Minibinder mutations against a GmrSD C-terminal domain protein

The target was a GmrSD restriction endonucleases C-terminal domain-containing protein from Thermococcus celericrescens, possibly a single domain of the full protein. Its site was a mostly helical surface with adjoining loops, where aromatic and aliphatic side chains lay beside several basic ones.

Target sequence: MRGRNVNVLKRSGRQYLFILYLLMAQNGADDWAGHPITRVPYKDLARHHIFPKEFLNQNLVIDDPTDKEIAINNLGNITLIDKHMNSEIGDLPLHNEDAQRYSGEDRGYISKIGLSESTLEKHFIPLDPDLWKLENYEEFLRERMELIYSALKRTYPRITG

Starting binder, 63 residues: SEEEEKISKIQKLLAKKGKSVEEVIAEDLGKEYTFEQIINLSDEEFDKLLDELEKYADKVLNQ

Folding the sequences together gives this model.
């Protein structure tokens, strides 16, 4: 909730990525190349834009360039994966419809590389395919941040002194 | 980088202890940081936290 407009590039983004990494590692996330993220040197994990950065630069309608950069680099749009996989995805959208409309490709990357619901869930990616569409980008961010925050509250209960 | 190596080592510590980072900080390091406090730390304060966690991880993981 508090993190729905968090720009990981502008504020203590290191701290946000640190928390996300810890939650994903505890959740058993892999790097989409078959390796648990705890077994990949952290420097070799790419900060993957779930809705690819250039796809959003070209197609997300936000007039103020600063506001657009904040929306694109929101924590809700960032995960950690193998850097070669990140490069292979490139600018291909996650949903089939957007891949067809904007990229001329038959399938979006979730379908093309065969990401399972379990894989997506471990990265806190909402499983509703409608949320993978550009038109629902703000709702996607909101829902993903809720999944991350809920996992934090559930997995690491606060200890009060 | 060094920070990235520290982060991976800290995750191994948390897995071995079966604890959240907040629990390790409070129970084993004697400090209290909420989730929001960690996010709002200065760069220097965050570097110090990572160093403390890494030093503790070295102690625990090398047993």
């Amino acid at each position: 909730m508090r993190g729905r407009n968090v720009n990981v590039l502008k504020r203590s983004g290191r701290q946000y990525l640190f928390i996300l990494y810890l939650l994903m590692a505890q959740n058993g996330a892999d790097d989409w190349a078959g390796h648990p993220i705890t077994r990949v040197p952290y420097k070799d994990l790419a900060r993957h834009h779930i809705f690819p950065k250039e796809f959003l630069n070209q197609n997300l309608v936000i007039d103020d360039p600063t506001d657009k950069e904040i929306a694109i680099n929101n924590l809700g749009n960032i995960t950690l994966i193998d850097k070669h996989m990140n490069s292979e995805i490139g600018d291909l959208p996650l949903h089939n419809e957007d891949a067809q409309r904007y990229s001329g490709e038959d399938r979006g990357y979730i379908s093309k590389i065969g990401l399972s619901e379990s894989t997506l869930e471990k990265h806190f990616i909402p499983l509703d395919p409608d949320l993978w569409k550009l038109e629902n980008y703000e709702e996607f961010l909101r829902e993903r941040m809720e999944l991350i925050y809920s996992a934090l509250k559930r997995t690491y209960p606060r200890i009060t002194g | 980088s060094e920070e990235e190596e520290k982060i991976s080592k800290i995750q191994k510590l948390l897995a071995k202890k079966g604890k959240s980072v907040e629990e390790v900080i409070a129970e084993d390091l004697g400090k209290e940081y909420t989730f929001e406090q960690i996010i709002n730390l200065s760069d220097e304060e965050f570097d110090k936290l990572l160093d403390e966690l890494e030093k503790y991880a070295d102690k625990v993981l090398n047993q």

Nothing here was measured, and every statement about binding was inferred from computed structures. Each mutant was built on, and compared with, the best design up to that point, called the parent sequence. Mutations always refer to the binder.

At the start, binder helix 1 lay along target Y21, Y42 and K43, helix 2 met target F18 and L22, and helix 3 covered target Y16, I19 and L152. Helix 4 faced target R14, Q15 and F18.

E5K/F35L gave a large predicted gain and became the parent sequence. In helix 3, leucine touched target I19 and L152 as phenylalanine had. In helix 1, K5 grazed target K43, where E5 had made no lasting contact. These small differences did not explain the gain, and neither mutation could be credited alone. Elsewhere, binder S8 and Q11 gained hydrogen bonds to the target backbone between I37 and K43, which may have contributed.

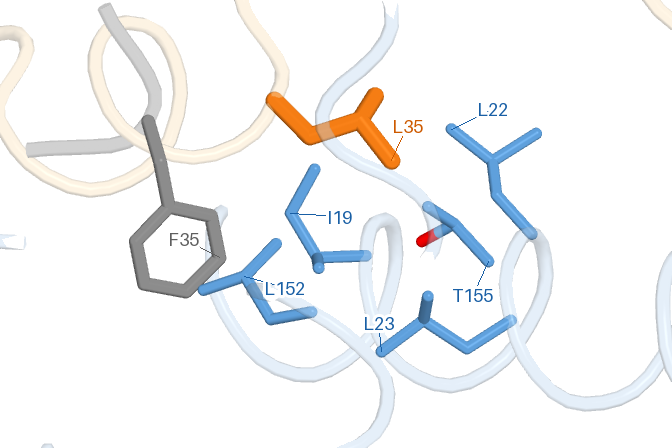
F35L is shown with target I19, L22, L23, L152 and T155, with the old side chain gray, the new one orange and target residues blue. Dashes in these pictures mark polar contacts in a single prediction; only those that persist from model to model count as bonds in the text.

Computed binding went down sharply with Q11Y. In helix 1, the glutamine had hydrogen-bonded to target Y21 and to the backbone of target I37, V40 and Y42. Tyrosine rested against target A25 and T38 and made none of those bonds, and binder S8 lost its bond to the target K43 backbone. An amide can both donate and accept hydrogen bonds, and a bulky ring apparently could not take its place.

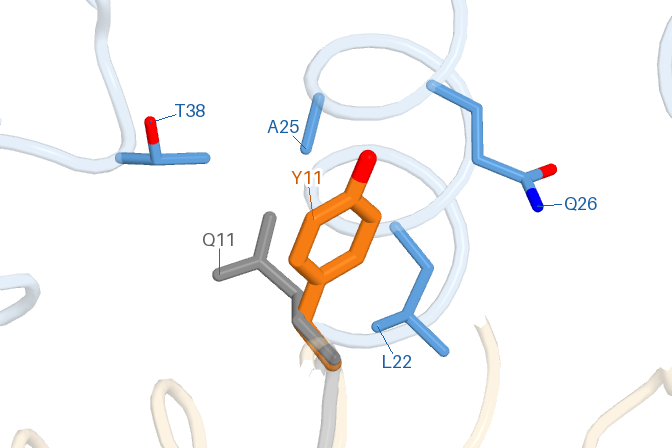
Q11Y is shown near target L22, A25, Q26 and T38, with the old binder overlaid on the new pose.

E32Y/F46D was computed to be highly unfavorable. The mutant could not be placed reliably on the target, so its new contacts were unknown. Binder E32, in a loop, had only brushed target I159, whereas F46 in helix 4 had lain against target R14, Q15 and F18. Replacing that ring with a short, charged side chain seemed the likelier cause, though the two mutations were not separated.

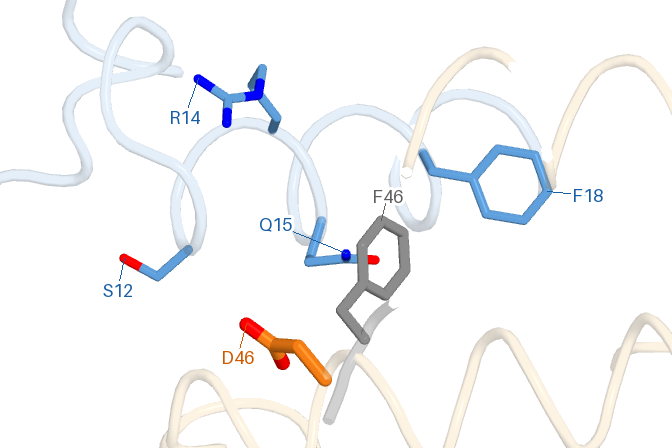
F46D is shown with target S12, R14, Q15 and F18.

D47W also produced a large predicted loss, again with no dependable model of the complex. The aspartate in helix 4 had formed a salt bridge with target R14. Tryptophan removed the charge and added a large, rigid ring, and this mutant alone could not show which mattered more.

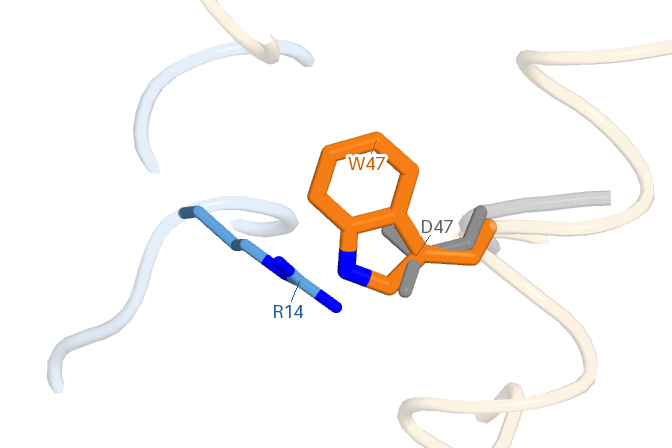
D47W is shown beside target R14.

With F46Y/D47M, predicted binding was essentially unchanged, and the parent sequence was kept. Binder Y46 retained the contacts with target R14, Q15 and F18, while M47 lay against R14 without a salt bridge. The binder shifted, losing the bridge from its E3 to target R14 but bringing its helix 2 against target F18 and A25. A charge at position 47 was thus dispensable in this setting, suggesting that tryptophan's bulk had been the greater problem.

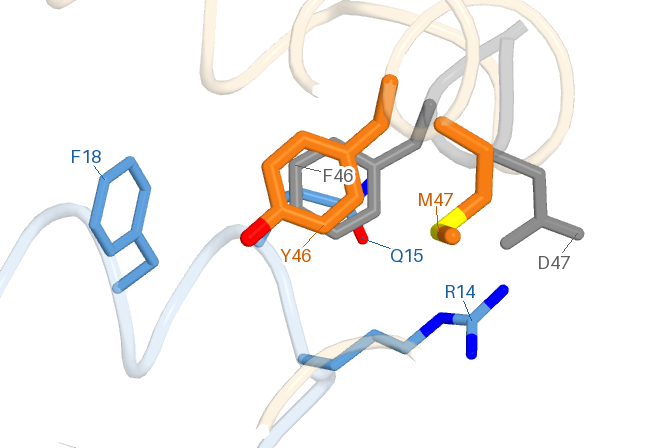
F46Y/D47M is shown with target R14, Q15 and F18.

E3D/S8A, both in helix 1, left computed binding about level and was not carried forward. The shorter acid at position 3 still paired with target R14. Alanine gave up the serine's hydrogen bonds to the backbone of target Y42 and K43 and only skimmed target P41 and Y42. Those bonds appeared expendable with a small residue in place, unless E3D had masked a cost.

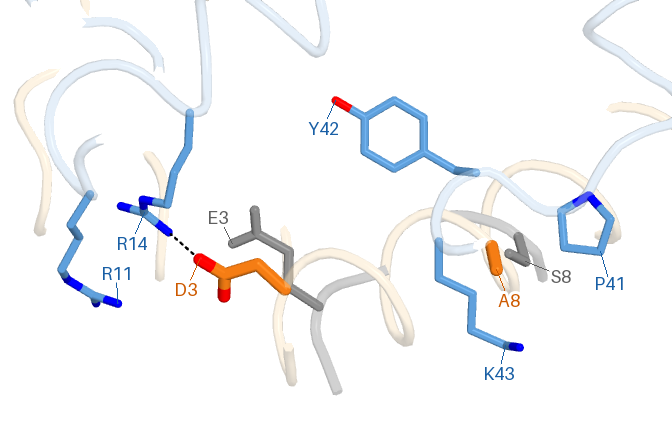
E3D/S8A is shown with target R11, R14, P41, Y42 and K43.

E4Q made no clear difference to predicted binding, so the parent sequence stood. Glutamine lay against target Y42 and K43 as glutamate had, but lost the salt bridge to target R47. That bridge evidently added little when a polar side chain of the same shape remained.

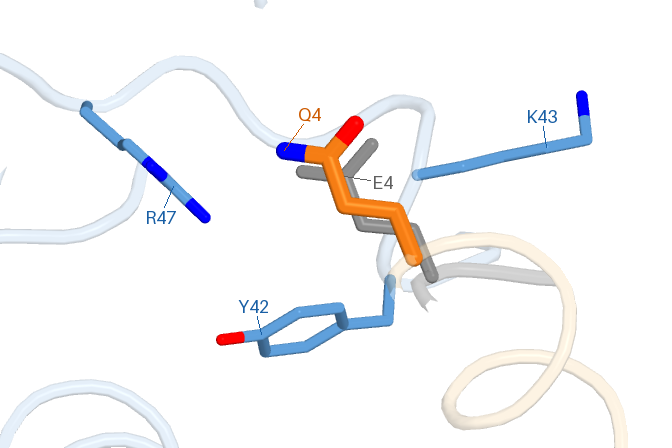
E4Q is shown with target Y42, K43 and R47.

L49F was predicted to strengthen binding and joined the parent sequence. The leucine in helix 4 had made no consistent target contact, and the new ring just reached target F18. Binder V21 and E22 also settled against target F18 and L22, respectively, while binder Q11 lost its bond to the target I37 backbone. With so little direct contact, the benefit may have come from a better seating of the binder's helices around the target's hydrophobic patch.

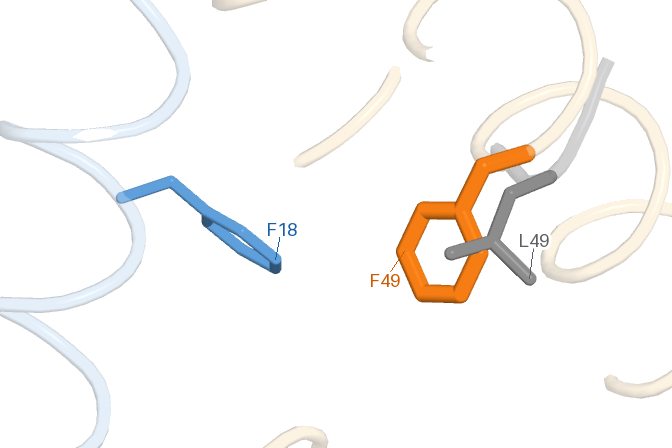
L49F is shown beside target F18.

Predicted binding was reduced by Q11K/I39L. Binder K11 hydrogen-bonded to target Y21 and the backbone of target I37 and V40, but lacked glutamine's bond to the Y42 backbone and its contact with target P41. In helix 3, L39 kept the contacts with target Y16 and I19 and added Q15. Binder E22 came away from target L22 and A25. The lysine looked the more disruptive change, although it was not isolated.

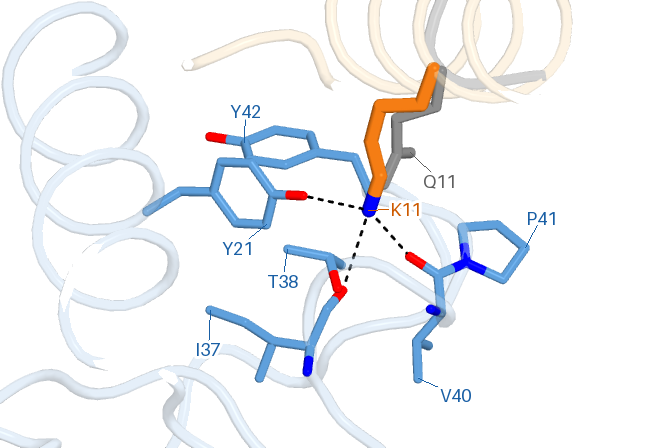
Q11K is shown with target Y21, I37, T38, V40, P41 and Y42.

E2I/Q11K led to a large predicted loss. Position 2 in helix 1 had no persistent target contact before or after. This time binder K11 touched and hydrogen-bonded only to target T38, leaving glutamine's partners behind, and binder E22 again lost target L22 and A25. The lysine shared by this mutant and the previous one was the natural suspect, but a contribution from I2 remained possible.

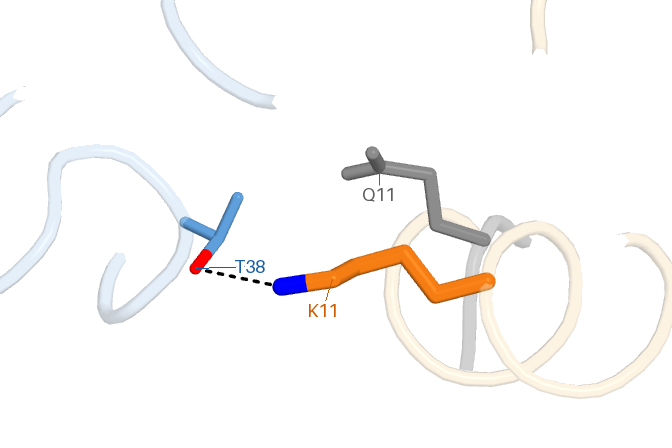
Q11K is shown beside target T38, with the old binder overlaid on the new pose.

S8Y was predicted to weaken binding greatly. Tyrosine leaned on target P41 and K43 and lost serine's hydrogen bonds to the backbone of target Y42 and K43. Alanine had lost those bonds without evident cost, so size was the more plausible explanation. Helix 1 passed close to the target here, probably leaving little room for a ring.

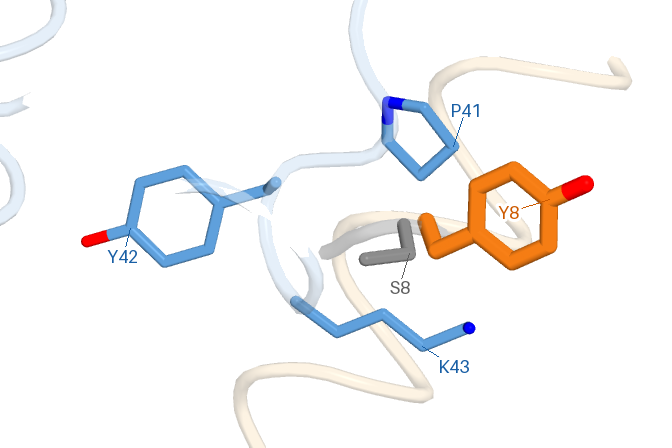
S8Y is shown with target P41, Y42 and K43.

For E4L/D43R, computed binding fell steeply. Binder L4 still touched target Y42 and K43 but could not pair with target R47. At the start of helix 4, binder D43 had formed salt bridges with target R11 and R14, and its replacement put a positive charge close to target R11. Binder E3 and D47 lost their bridges to target R14 as well. Repulsion at this basic patch was a likely cause, though the leucine may have added to it.

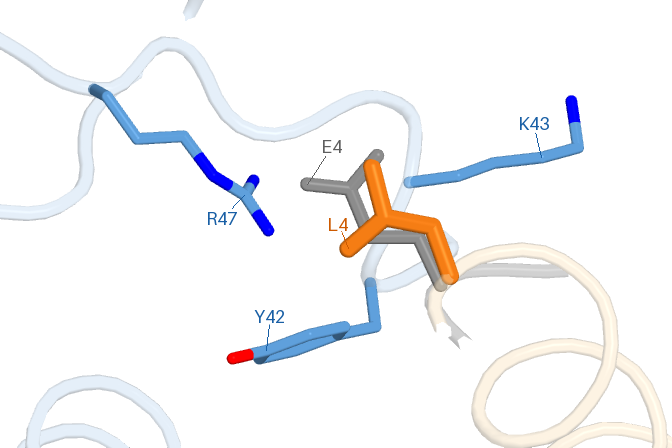
E4L is shown with target Y42, K43 and R47.

Q11R was computed to be unfavorable. The binder's new arginine kept a hydrogen bond to target Y21 and lay against Y21 and T38, but made none of glutamine's bonds to the backbone of target V40 and Y42. As with lysine, a longer, charged side chain seemed able to find other partners without reproducing the amide's fit to the loop.

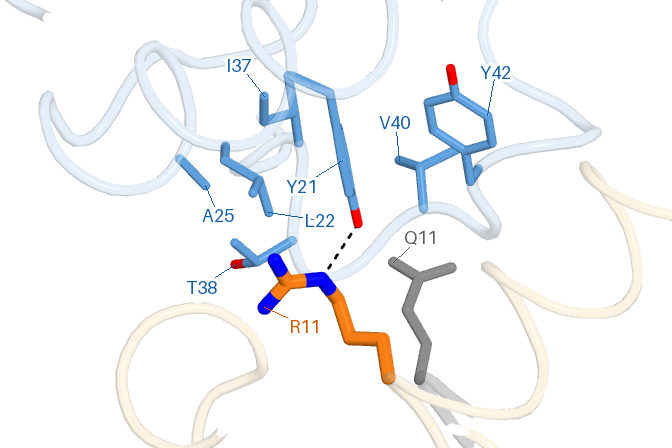
Q11R is shown with target Y21, L22, A25, I37, T38, V40 and Y42.

Predicted binding was much reduced with E4L/I7L. In helix 1, L7 touched target F18 and Y42 as isoleucine had, and L4 stayed against target Y42 and K43 without the bridge to target R47. Since E4Q had lost that bridge with no clear effect, the contacts did not account for the result. Lost polarity at position 4 or altered branching at position 7 could have been responsible.

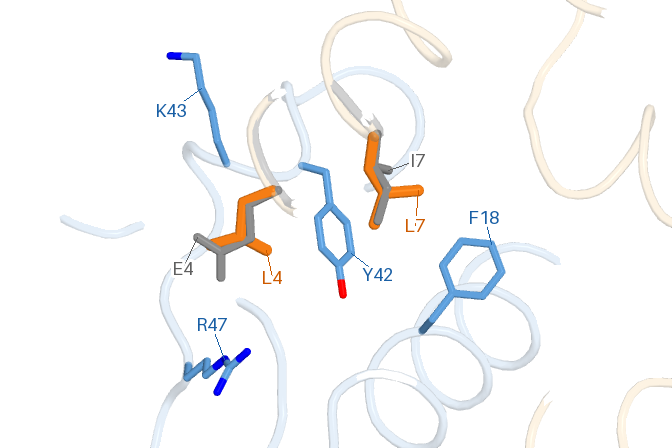
E4L/I7L is shown with target F18, Y42, K43 and R47.

I7L/T34I gave a predicted loss. Binder L7 again kept its contacts with target F18 and Y42. In the loop before helix 3, T34 had just reached target Y156, and I34 had no regular partner. The contacts offered little explanation, but the recurrence of I7L hinted that isoleucine's shape suited the two aromatic rings better.

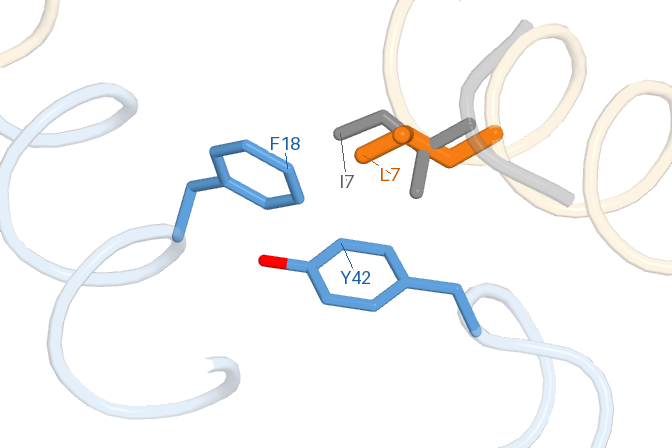
I7L is shown with target F18 and Y42.

Computed binding went down with S8D. Aspartate stayed against target K43 but formed no salt bridge with it, and serine's backbone hydrogen bonds were gone. Alongside the alanine and tyrosine results, this suggested a tight spot that suited a small, neutral residue. A carboxylate is costly to strip of water and cannot donate a hydrogen bond to a backbone carbonyl.

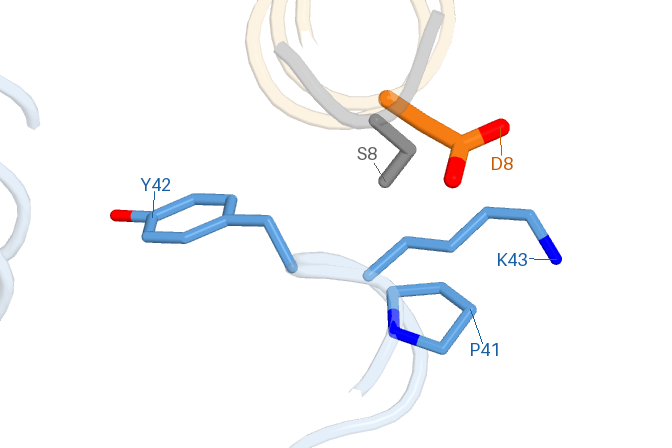
S8D is shown with target P41, Y42 and K43.

L35F/D43E improved predicted binding and became the parent sequence. Binder L35 had touched target I19, L23 and L152. The restored phenylalanine kept I19 and L23 and spread to target L22, Q26 and T155, while binder I39 took up L152. Binder E43 kept the salt bridge to target R11 and the backbone hydrogen bond to target R14, lost the R14 salt bridge and reached target S12. Binder N40 also gained a hydrogen bond to target R2. Broader hydrophobic coverage may have helped, but neither mutation was tested alone, and the earlier gain with L35 argued against a fixed preference for the ring.

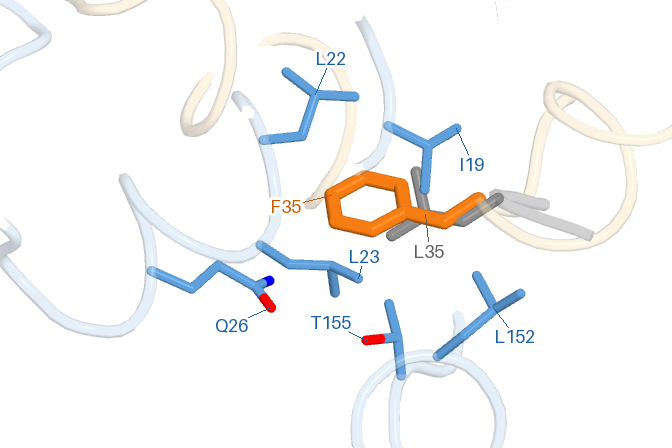
L35F is shown with target I19, L22, L23, Q26, L152 and T155.

Q11L was predicted to weaken binding severely. Leucine sat against target Y21 and Y42 but could not make glutamine's hydrogen bonds to the backbone of target T38, V40 and Y42. The binder moved, and its V21 and E22 lost target F18 and L22. Similar size without the amide seemed insufficient to hold helix 1 in place.

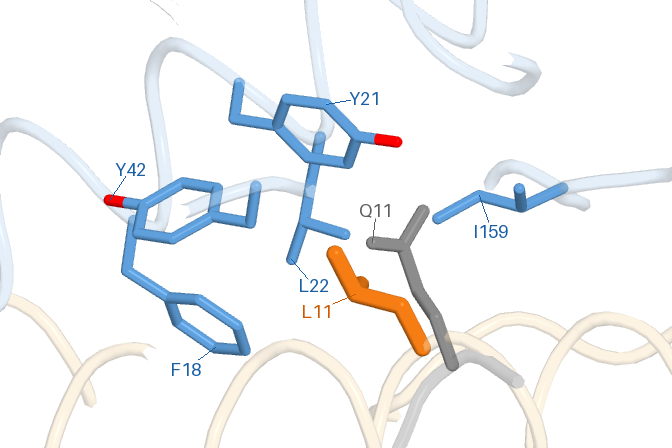
Q11L is shown with target F18, Y21, L22, Y42 and I159, with the old binder overlaid on the new pose.

The best design overall was the L35F/D43E mutant. It differed from the start by E5K/D43E/L49F, with position 35 back at phenylalanine, and had a confidently modelled interface and a large predicted gain over the starting binder.

Final binder: SEEEKKISKIQKLLAKKGKSVEEVIAEDLGKEYTFEQIINLSEEEFDKFLDELEKYADKVLNQ

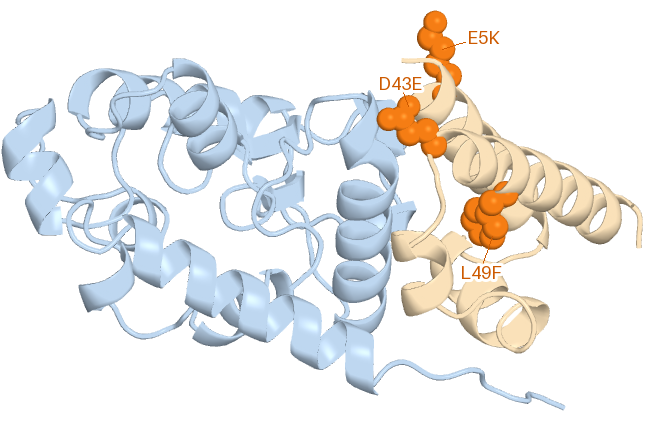
The whole final complex is shown with the target pale blue, the binder pale orange and side chains that differ from the start as orange spheres.

Taken together, the predictions favored glutamine at binder position 11, hydrogen-bonded to the target backbone around V40 and Y42. Every replacement tried there lost the Y42 backbone bond and lowered computed binding. Nearby, they favored a small, neutral residue at binder position 8 and, less certainly, isoleucine at 7 and glutamate or glutamine at 4.

Across the target's hydrophobic patch of F18, I19, L22 and L23, the predictions favored an aromatic ring at binder position 46, phenylalanine at 49, and leucine or phenylalanine at 35. Facing target R11 and R14, they favored an acid at binder position 43, with acids at 3 and 47 in support, although methionine was tolerated at 47 alongside Y46. They disfavored bulk or negative charge at position 8 and tryptophan at 47. On the weaker evidence of paired mutations, they also disfavored leucine at 4 or 7, aspartate at 46 and a positive charge at 43.